Side-chain substitutions in a minibinder against pyridoxine/pyridoxamine 5'-phosphate oxidase

The surface this binder covers on pyridoxine/pyridoxamine 5'-phosphate oxidase from Jannaschia sp. consists of two helical stretches and their adjoining loops. It is rich in alanine and other nonpolar residues, interspersed with positively charged side chains.

Target sequence: MSERSGIFAGDDPFVLARAWLAEAEASEPNDPNAIALSTVDADGLPNARMVLLKEIESHGAGQGGFVFYTNYGSAKGQEIAQAGKAAFVCHWKSLHRQIRVRGLTETEDGPQADAYYASRSLKSRLGAWASDQSKPLSSRGALMADVARVTAEQGTNPKRPPFWGGVRITPLEIEFWADGAFRLHDRFQWRRGSVDDPWEVQRLNP

Starting minibinder, 68 residues: STPEQRAASRALARILIRGMANRLRRIFFLGRKEANGEATDDDLALMERLLQELYSLMDQFDANDAAQ

Predicted starting complex, target first:
């Protein structure tokens, strides 16, 4: 079997994903960490929206995860909690590359989430609290007063809201895709039956 | 940082907190006026400006806090 080379090389898919994201940071005009997150509701109806991927975790031996942050009460948060699984695609037009992930989900609501929250601007930290205050808007004035109320209640050192935190996707499948010469796309799929199994990697047809 | 730098940073933090409190009080007052149906277009424009100033003060607070 041929050895993987170039941009597909390596034996750790999280290290490879980090390398691709690092290249995208140099070439994408903005938000290289934007992902289209796919979820399913209780009836199995798919849903999707853009989120920003905040961390690609690598723990060695092919273990790791993909972390983003959200309001757990949002539609995506509720769907993830119910289904225990999610998928995403990250597409970099400047590099003609994609990463696709399918996996199991868990909350990240411990010290790592606290540290991430604390690293955010005061405005962003207070914004997380205001996200639970959403209600039908009667006016712009009511919206502005609500933001002021949250600010006064939480002060200048807010703690992370319990309804706001991280979601980790631990993948069962990761696909690395790149546009090849003469539009013959290269696709390498990493698959495992469970999070405890070793990865099997195979090249897929275009 | 030096003791002098830390003292200056704390003094600035107090100024910024008072500035934020000022904007909050004025936003609350105008918000009650709007809830009572008494706010003018000028009042709503002032509320928006006060909110922008509040956000700017938050940014300055962040910058000062990072310097400590």
């Amino acid at each position: 079997m041929s050895e993987r080379s170039g941009i597909f090389a390596g034996d750790d898919p999280f290290v490879l994903a980090r390398a691709w994201l690092a290249e995208a940071e140099a070439s994408e005009p903005n938000d290289p960490n934007a992902i289209a997150l796919s979820t399913v509701d209780a009836d199995g109806l798919p849903n999707a929206r853009m989120v920003l991927l905040k961390e690609i975790e690598s723990h060695g031996a092919g273990q790791g995860g993909f972390v983003f942050y959200t309001n757990y009460g949002s539609a995506k948060g509720q769907e993830i909690a119910q289904a225990g699984k999610a998928a995403f695609v990250c597409h970099w037009k400047s590099l003609h590359r994609q990463i696709r992930v399918r996996g199991l989900t868990e909350t990240e609501d411990g010290p790592q989430a606290d540290a991430y929250y604390a690293s955010r601007s005061l405005k962003s930290r207070l914004g997380a609290w205001a996200s639970d205050q959403s209600k039908p808007l009667s006016s712009r004035g009511a919206l502005m007063a609500d933001v002021a109320r949250v600010t006064a209640e939480q002060g200048t050192n807010p703690k992370r809201p319990p309804f706001w935190g991280g979601v980790r996707i631990t993948p069962l499948e990761i696909e690395f895709w790149a546009d090849g010469a003469f539009r013959l796309h290269d696709r390498f799929q990493w698959r495992r039956g469970s999070v405890d199994d070793p990865w099997e990697v195979q090249r897929l047809n275009p | 940082s030096t003791p002098e730098q830390r003292a200056a940073s704390r003094a600035l933090a107090r100024i910024l907190i008072r500035g934020m409190a000022n904007r909050l009080r004025r936003i609350f007052f105008l918000g009650r006026k709007e809830a009572n149906g008494e706010a003018t277009d000028d009042d709503l424009a002032l509320m928006e400006r006060l909110l922008q100033e509040l956000y700017s003060l938050m940014d300055q607070f962040d910058a000062n806090d990072a310097a400590q």

The binder's first helix lies mainly against target Ala148 to Ala152, while its second runs from target Arg140, past Met144 and Val147, to the region around Leu122. All structures and binding changes described here are computed predictions, not laboratory observations. Each round makes one substitution in the template, meaning the best design so far, and is judged against it.

Round 1. Might the Tyr55→Gln variant be expected to bind the target more poorly?

Result: Yes, much poorer binding is expected. Tyr55, on the binder's second helix, rests against target Lys123 and Val147, and with glutamine the binder can no longer be placed reliably. The ring probably covers the valine and the lysine's hydrocarbon stem in a way a smaller, polar amide cannot. Tyr55 stays.

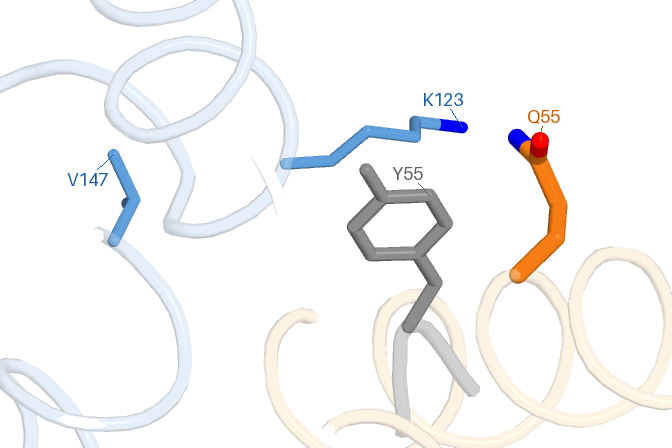
Tyr55→Gln beside target Lys123 and Val147, with the old side chain in gray, the new one in orange and target residues in blue. Only one of the repeated predictions is pictured each time, with dashes for its possible hydrogen bonds; the text follows the consensus of the predictions, so the two can differ.

Round 2. Categorise Leu24→Phe: affinity-enhancing, affinity-reducing, or affinity-neutral?

Result: Predicted to be strongly affinity-reducing. Leu24, on the binder's first helix, contacts target Ala148, Thr151 and Ala152, whereas the variant yields no dependable model of the complex. These small target residues allow a close approach, which may leave no room for a rigid ring. The template is unchanged.

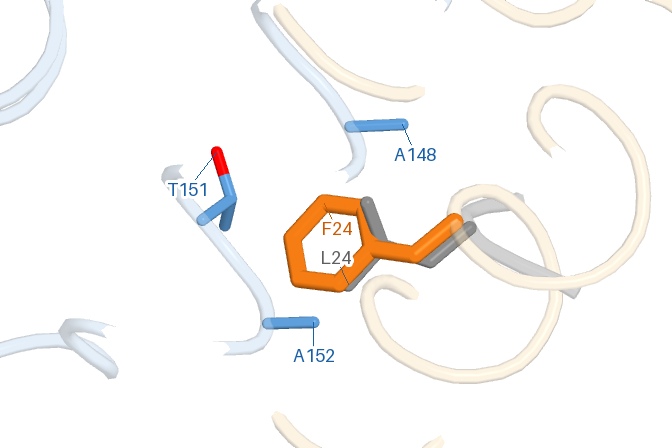
Leu24→Phe with target Ala148, Thr151 and Ala152.

Round 3. Is there any binding benefit from Leu44→Met?

Result: Yes, a predicted benefit. Both side chains, on the binder's second helix, only graze target Gly141 and Met144, so their own contacts do not explain the gain. Nearby binder Met47 picks up a contact with target Ala145, which suggests an indirect improvement in packing. Met44 enters the template.

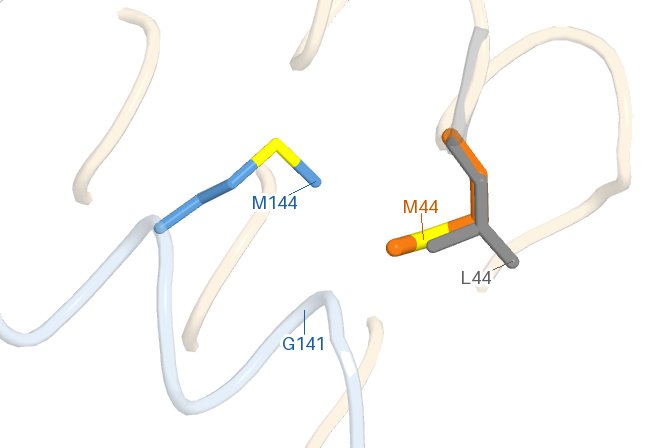
Leu44→Met near target Gly141 and Met144.

Round 4. Might Glu48→Arg be expected to weaken binding?

Result: Yes, binding should be far weaker in the model. Glu48, on the binder's second helix, forms a salt bridge with target Arg140 and lies against Met144. Arginine sets one positive charge opposite another, a likely reason why no trustworthy bound arrangement emerges. Glu48 is retained.

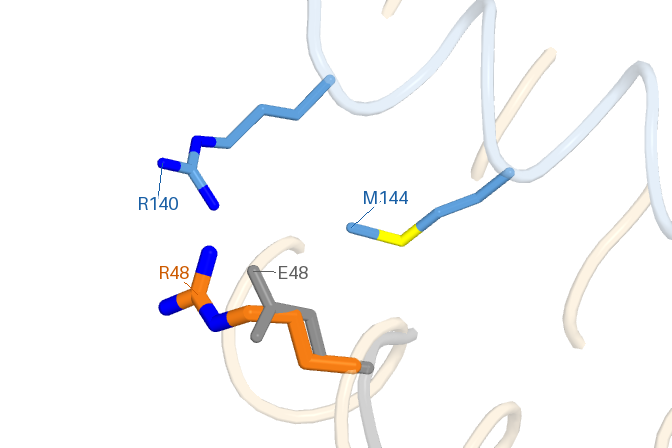
Glu48→Arg with target Arg140 and Met144.

Round 5. Is Phe61→Trp affinity-enhancing, affinity-reducing, or affinity-neutral?

Result: Affinity-enhancing, by prediction. Phe61, late in the binder's second helix, touches only the target loop residue Thr156. Tryptophan keeps that contact and also reaches target Leu122, so its larger ring appears to bridge two parts of the site. Trp61 is carried forward.

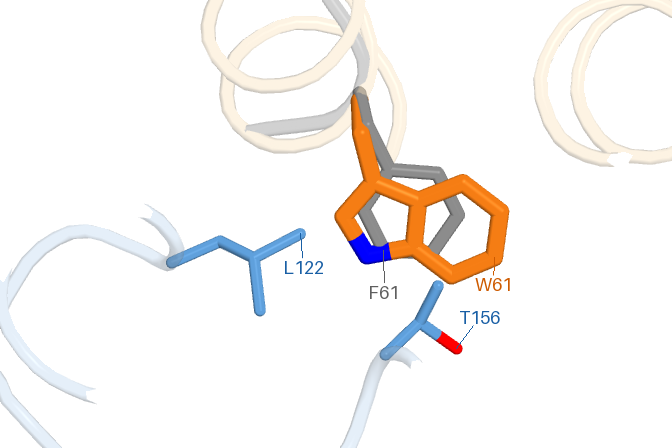
Phe61→Trp with target Leu122 and Thr156.

Round 6. Does any binding benefit come from Leu24→Val?

Result: Yes, the model predicts a benefit. Valine keeps leucine's contacts with target Ala148 and Thr151 and gives up Ala152. A lost contact hardly explains a gain, but a compact side chain that branches near the backbone may sit more comfortably against this helix. Val24 joins the template.

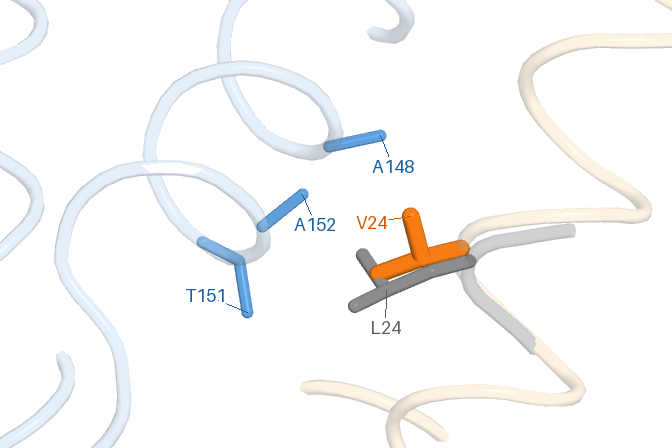
Leu24→Val beside target Ala148, Thr151 and Ala152.

Round 7. Might the Met47→Ala variant be expected to bind more poorly?

Result: Yes, poorer binding is expected. Met47, on the binder's second helix, covers target Gly141, Met144 and Ala145, while alanine reaches only Met144. Elsewhere, binder Ile27 gains target Met144 and binder Phe28 loses target Ala152. A methyl group seems too short to fill the space above the glycine and alanine. Met47 stays.

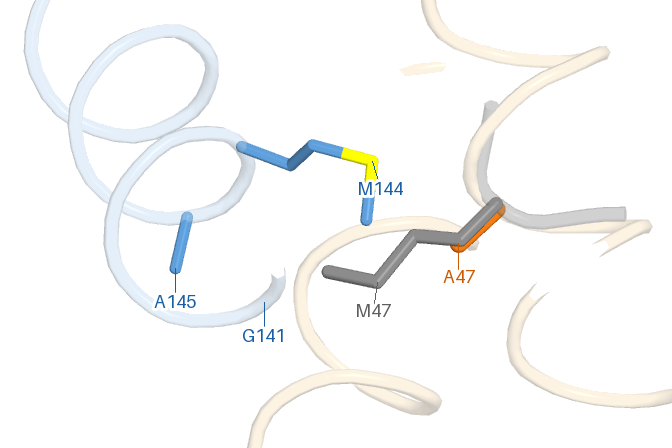
Met47→Ala with target Gly141, Met144 and Ala145.

Round 8. Categorise Trp61→Ser: does it enhance affinity, reduce it, or leave it alone?

Result: It sharply reduces predicted affinity. In the current template, Trp61 lies against target Leu122 and Thr156 and also hydrogen-bonds to the Thr156 backbone. Serine merely brushes Leu122, apparently being too short to supply either the packing or the bond. Trp61 is kept.

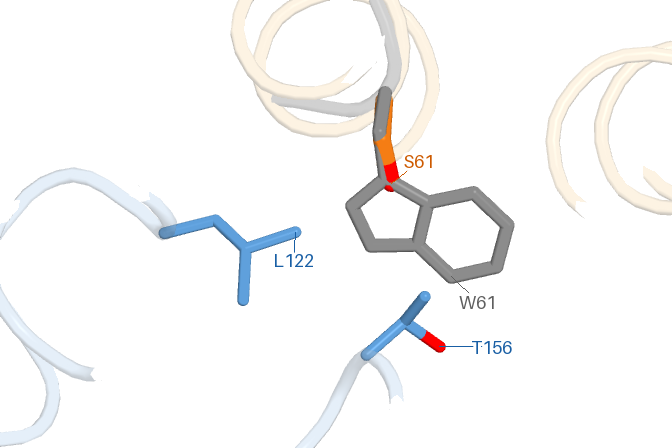
Trp61→Ser near target Leu122 and Thr156.

Round 9. Any binding benefit from Phe28→Gly?

Result: No benefit and no harm are predicted. Phe28, on the binder's first helix, contacts target Ala148, Arg149 and Ala152, whereas glycine makes no consistent contact. The ring therefore seems to add little overall, a reminder that touching the target is not the same as contributing to binding. The template keeps Phe28.

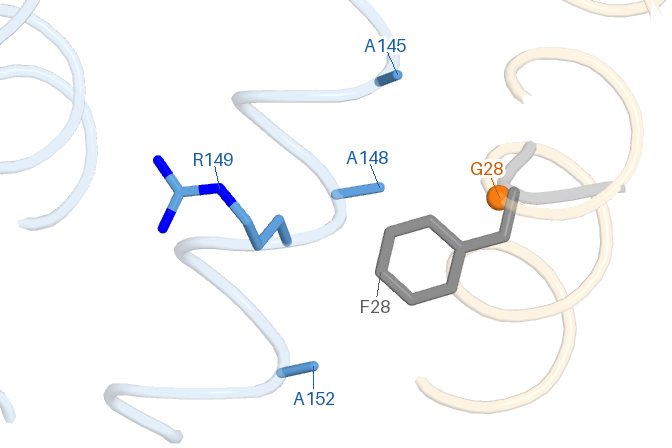
Phe28→Gly with target Ala145, Ala148, Arg149 and Ala152.

Round 10. Should poorer binding be expected of Leu54→Arg?

Result: Yes, far poorer binding is predicted. Leu54, on the binder's second helix, only skims target Thr151, yet the arginine variant has no convincing placement on the target. Losing so light a contact is an unlikely cause. A long, charged side chain may instead intrude on the nonpolar interface or disturb the binder's own helix packing. Leu54 remains.

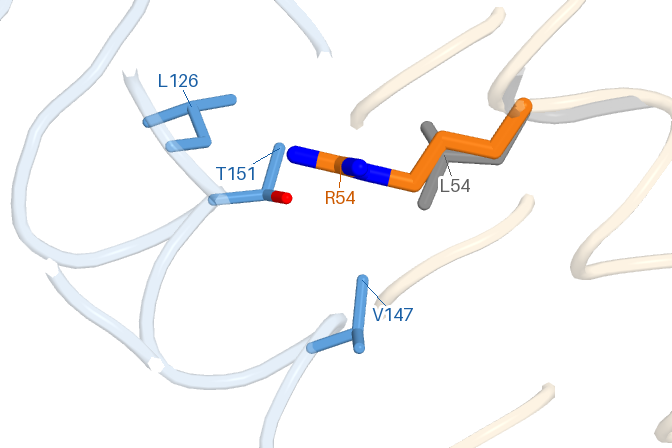
Leu54→Arg overlaid on the template's pose, with target Leu126, Val147 and Thr151.

Round 11. Which describes Trp61→Gln: affinity-enhancing, affinity-reducing, or affinity-neutral?

Result: Affinity-reducing in the model. Glutamine holds on to target Leu122 but loses both the packing and the hydrogen bond at Thr156, and binder Phe28 parts from target Ala152. The penalty is smaller than with serine, plausibly because glutamine is long enough to do part of tryptophan's job. Trp61 stays.

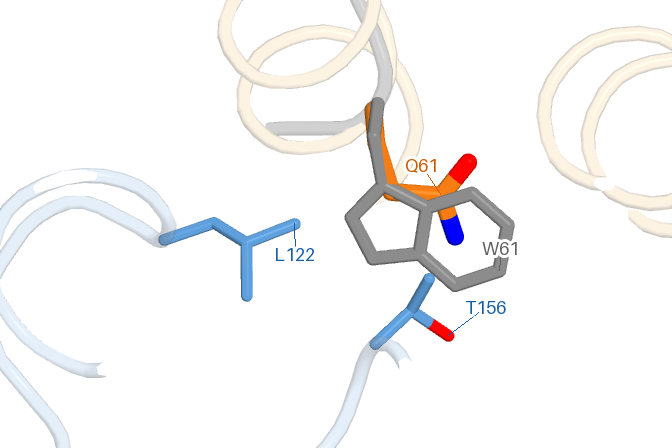
Trp61→Gln with target Leu122 and Thr156.

Round 12. Is there any binding benefit from Val24→Ile?

Result: Neither benefit nor harm is expected. Isoleucine keeps the contacts with target Ala148 and Thr151 and adds Ala152, the same set that leucine had. Since isoleucine matches valine while leucine fell short of it, branching at the first side-chain carbon may matter more than reach. Val24 is retained.

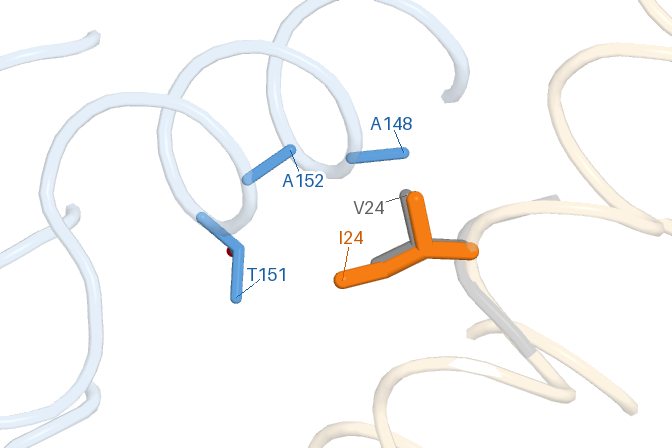
Val24→Ile beside target Ala148, Thr151 and Ala152.

Round 13. Might the Leu51→Met variant bind the target more poorly?

Result: No; predicted binding is similar. Leu51, midway along the binder's second helix, sits against target Met144 and Val147, and methionine does the same. This greasy patch appears to accept either of two similarly sized nonpolar side chains. The template keeps Leu51.

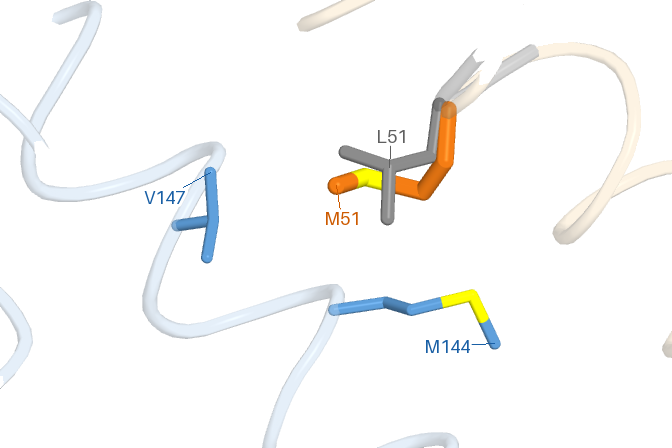
Leu51→Met with target Met144 and Val147.

Round 14. Categorise Leu51→Lys: affinity-enhancing, affinity-reducing, or affinity-neutral?

Result: Computed to be strongly affinity-reducing. Where leucine met target Met144 and Val147, lysine leaves the model without a reliable complex. Lysine resembles the tolerated methionine in length and flexibility, so the likely cost is burying a charge against nonpolar residues. Leu51 stays.

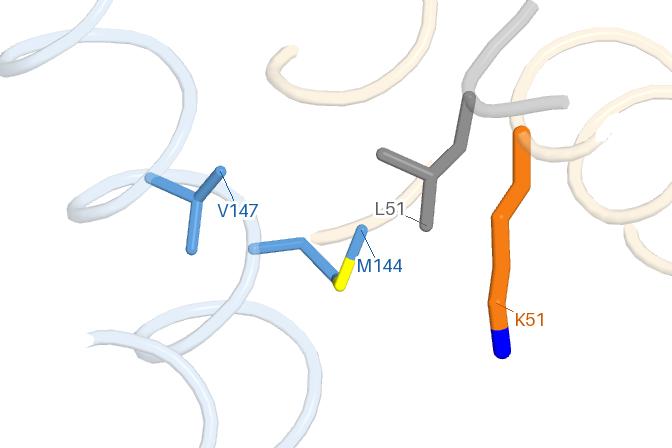
Leu51→Lys near target Met144 and Val147.

Round 15. Does Leu51→Gln bring any binding benefit?

Result: None. It is a predicted liability. Glutamine still touches target Met144 but loses Val147, as does binder Tyr55, while binder Ile27 gains target Met144. A neutral polar group seems to suit this patch poorly, though less badly than a charge. The template is unchanged.

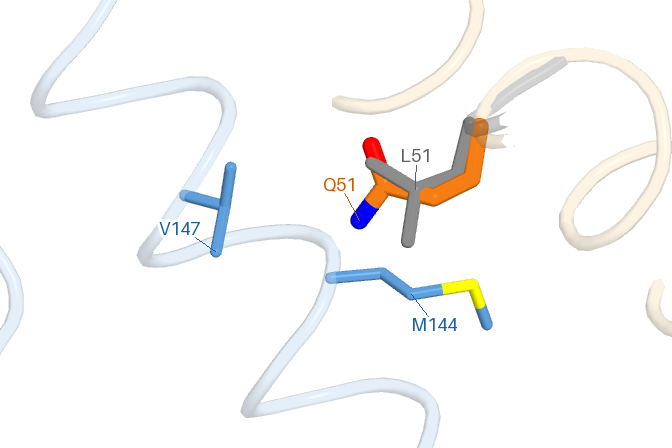
Leu51→Gln beside target Met144 and Val147.

Round 16. Might Asp62→Glu be expected to weaken binding?

Result: Yes, much weaker binding is expected. Asp62, late in the binder's second helix, touches target Ser121 and Leu122, hydrogen-bonds to the Leu122 backbone and forms a salt bridge with Arg125. Glutamate preserves all of this, and binder Asp59 even gains a salt bridge with target Lys123, but binder Trp61 loses target Leu122. The extra methylene may nudge this end of the helix out of position, although the contacts do not fully explain so large a drop. Asp62 is kept.

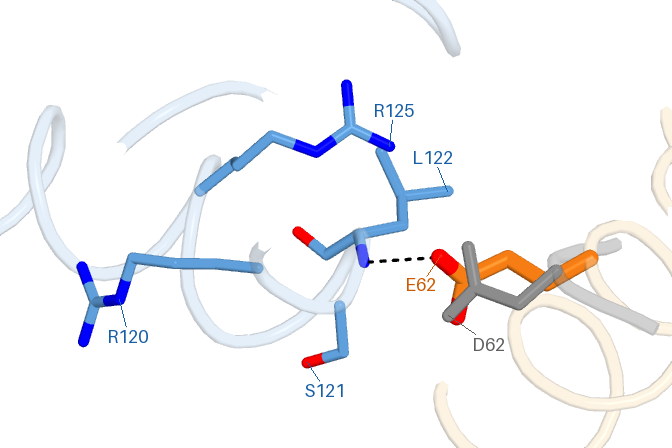
Asp62→Glu with target Arg120, Ser121, Leu122 and Arg125.

Round 17. Is Met47→Leu affinity-enhancing, affinity-reducing, or affinity-neutral?

Result: Strongly affinity-reducing, by prediction. Leucine retains target Met144 but loses Gly141 and Ala145. Alanine lost the same contacts at a smaller cost, so leucine's branched end may also fit awkwardly where methionine's slender chain lies flat. Met47 remains.

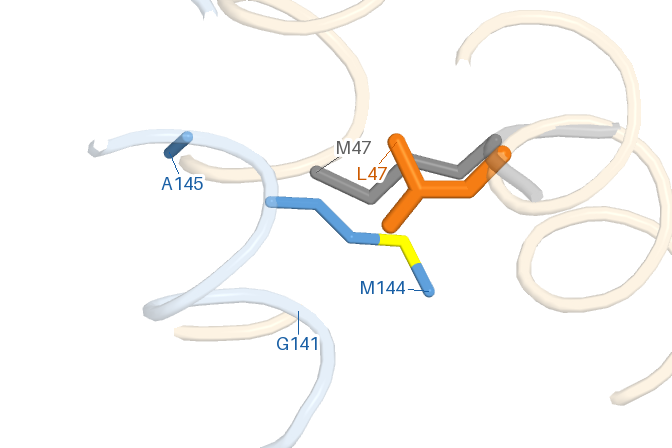
Met47→Leu with target Gly141, Met144 and Ala145.

The best design overall is the template established in round 6, carrying Leu44→Met, Phe61→Trp and Leu24→Val. It is predicted to bind far better than the starting design, and its interface is modelled with confidence.

Final sequence: STPEQRAASRALARILIRGMANRVRRIFFLGRKEANGEATDDDMALMERLLQELYSLMDQWDANDAAQ

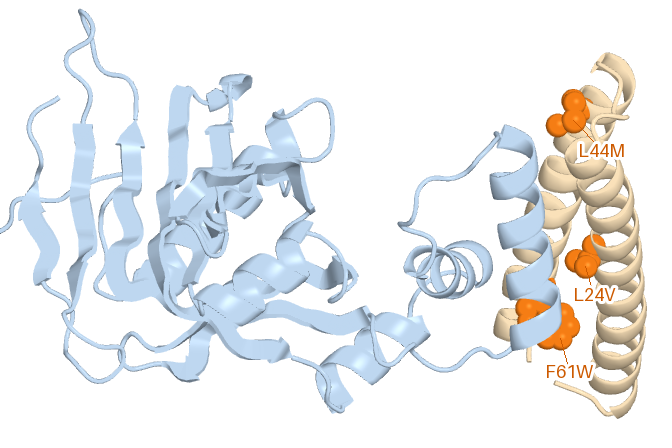
The whole final complex, with the target in pale blue, the binder in pale orange and the side chains that differ from the start as orange spheres.

Against this target, the predictions favor an interface carried mainly by the binder's second helix. Its nonpolar core calls for methionine at 47 over target Gly141, Met144 and Ala145, leucine or methionine at 51 against target Met144 and Val147, and tyrosine at 55 against target Lys123 and Val147. Tryptophan is preferred at 61, where it spans target Leu122 and Thr156. Acidic residues sit toward either end, binder Glu48 pairing with target Arg140 and binder Asp62 with target Arg125. Methionine at binder position 44 helps, perhaps indirectly. On the first helix, valine or isoleucine is favored at 24, while the ring at 28 appears dispensable.

The predictions disfavor positive charge at binder positions 48, 51 and 54, glutamine at 51, 55 and 61, serine at 61, and a bulky ring at 24. They also warn against shortening the side chain at 47, and against assuming that conservative substitutions are safe: Met47→Leu and Asp62→Glu keep the chemistry but change the shape, and both carry a large cost in predicted binding.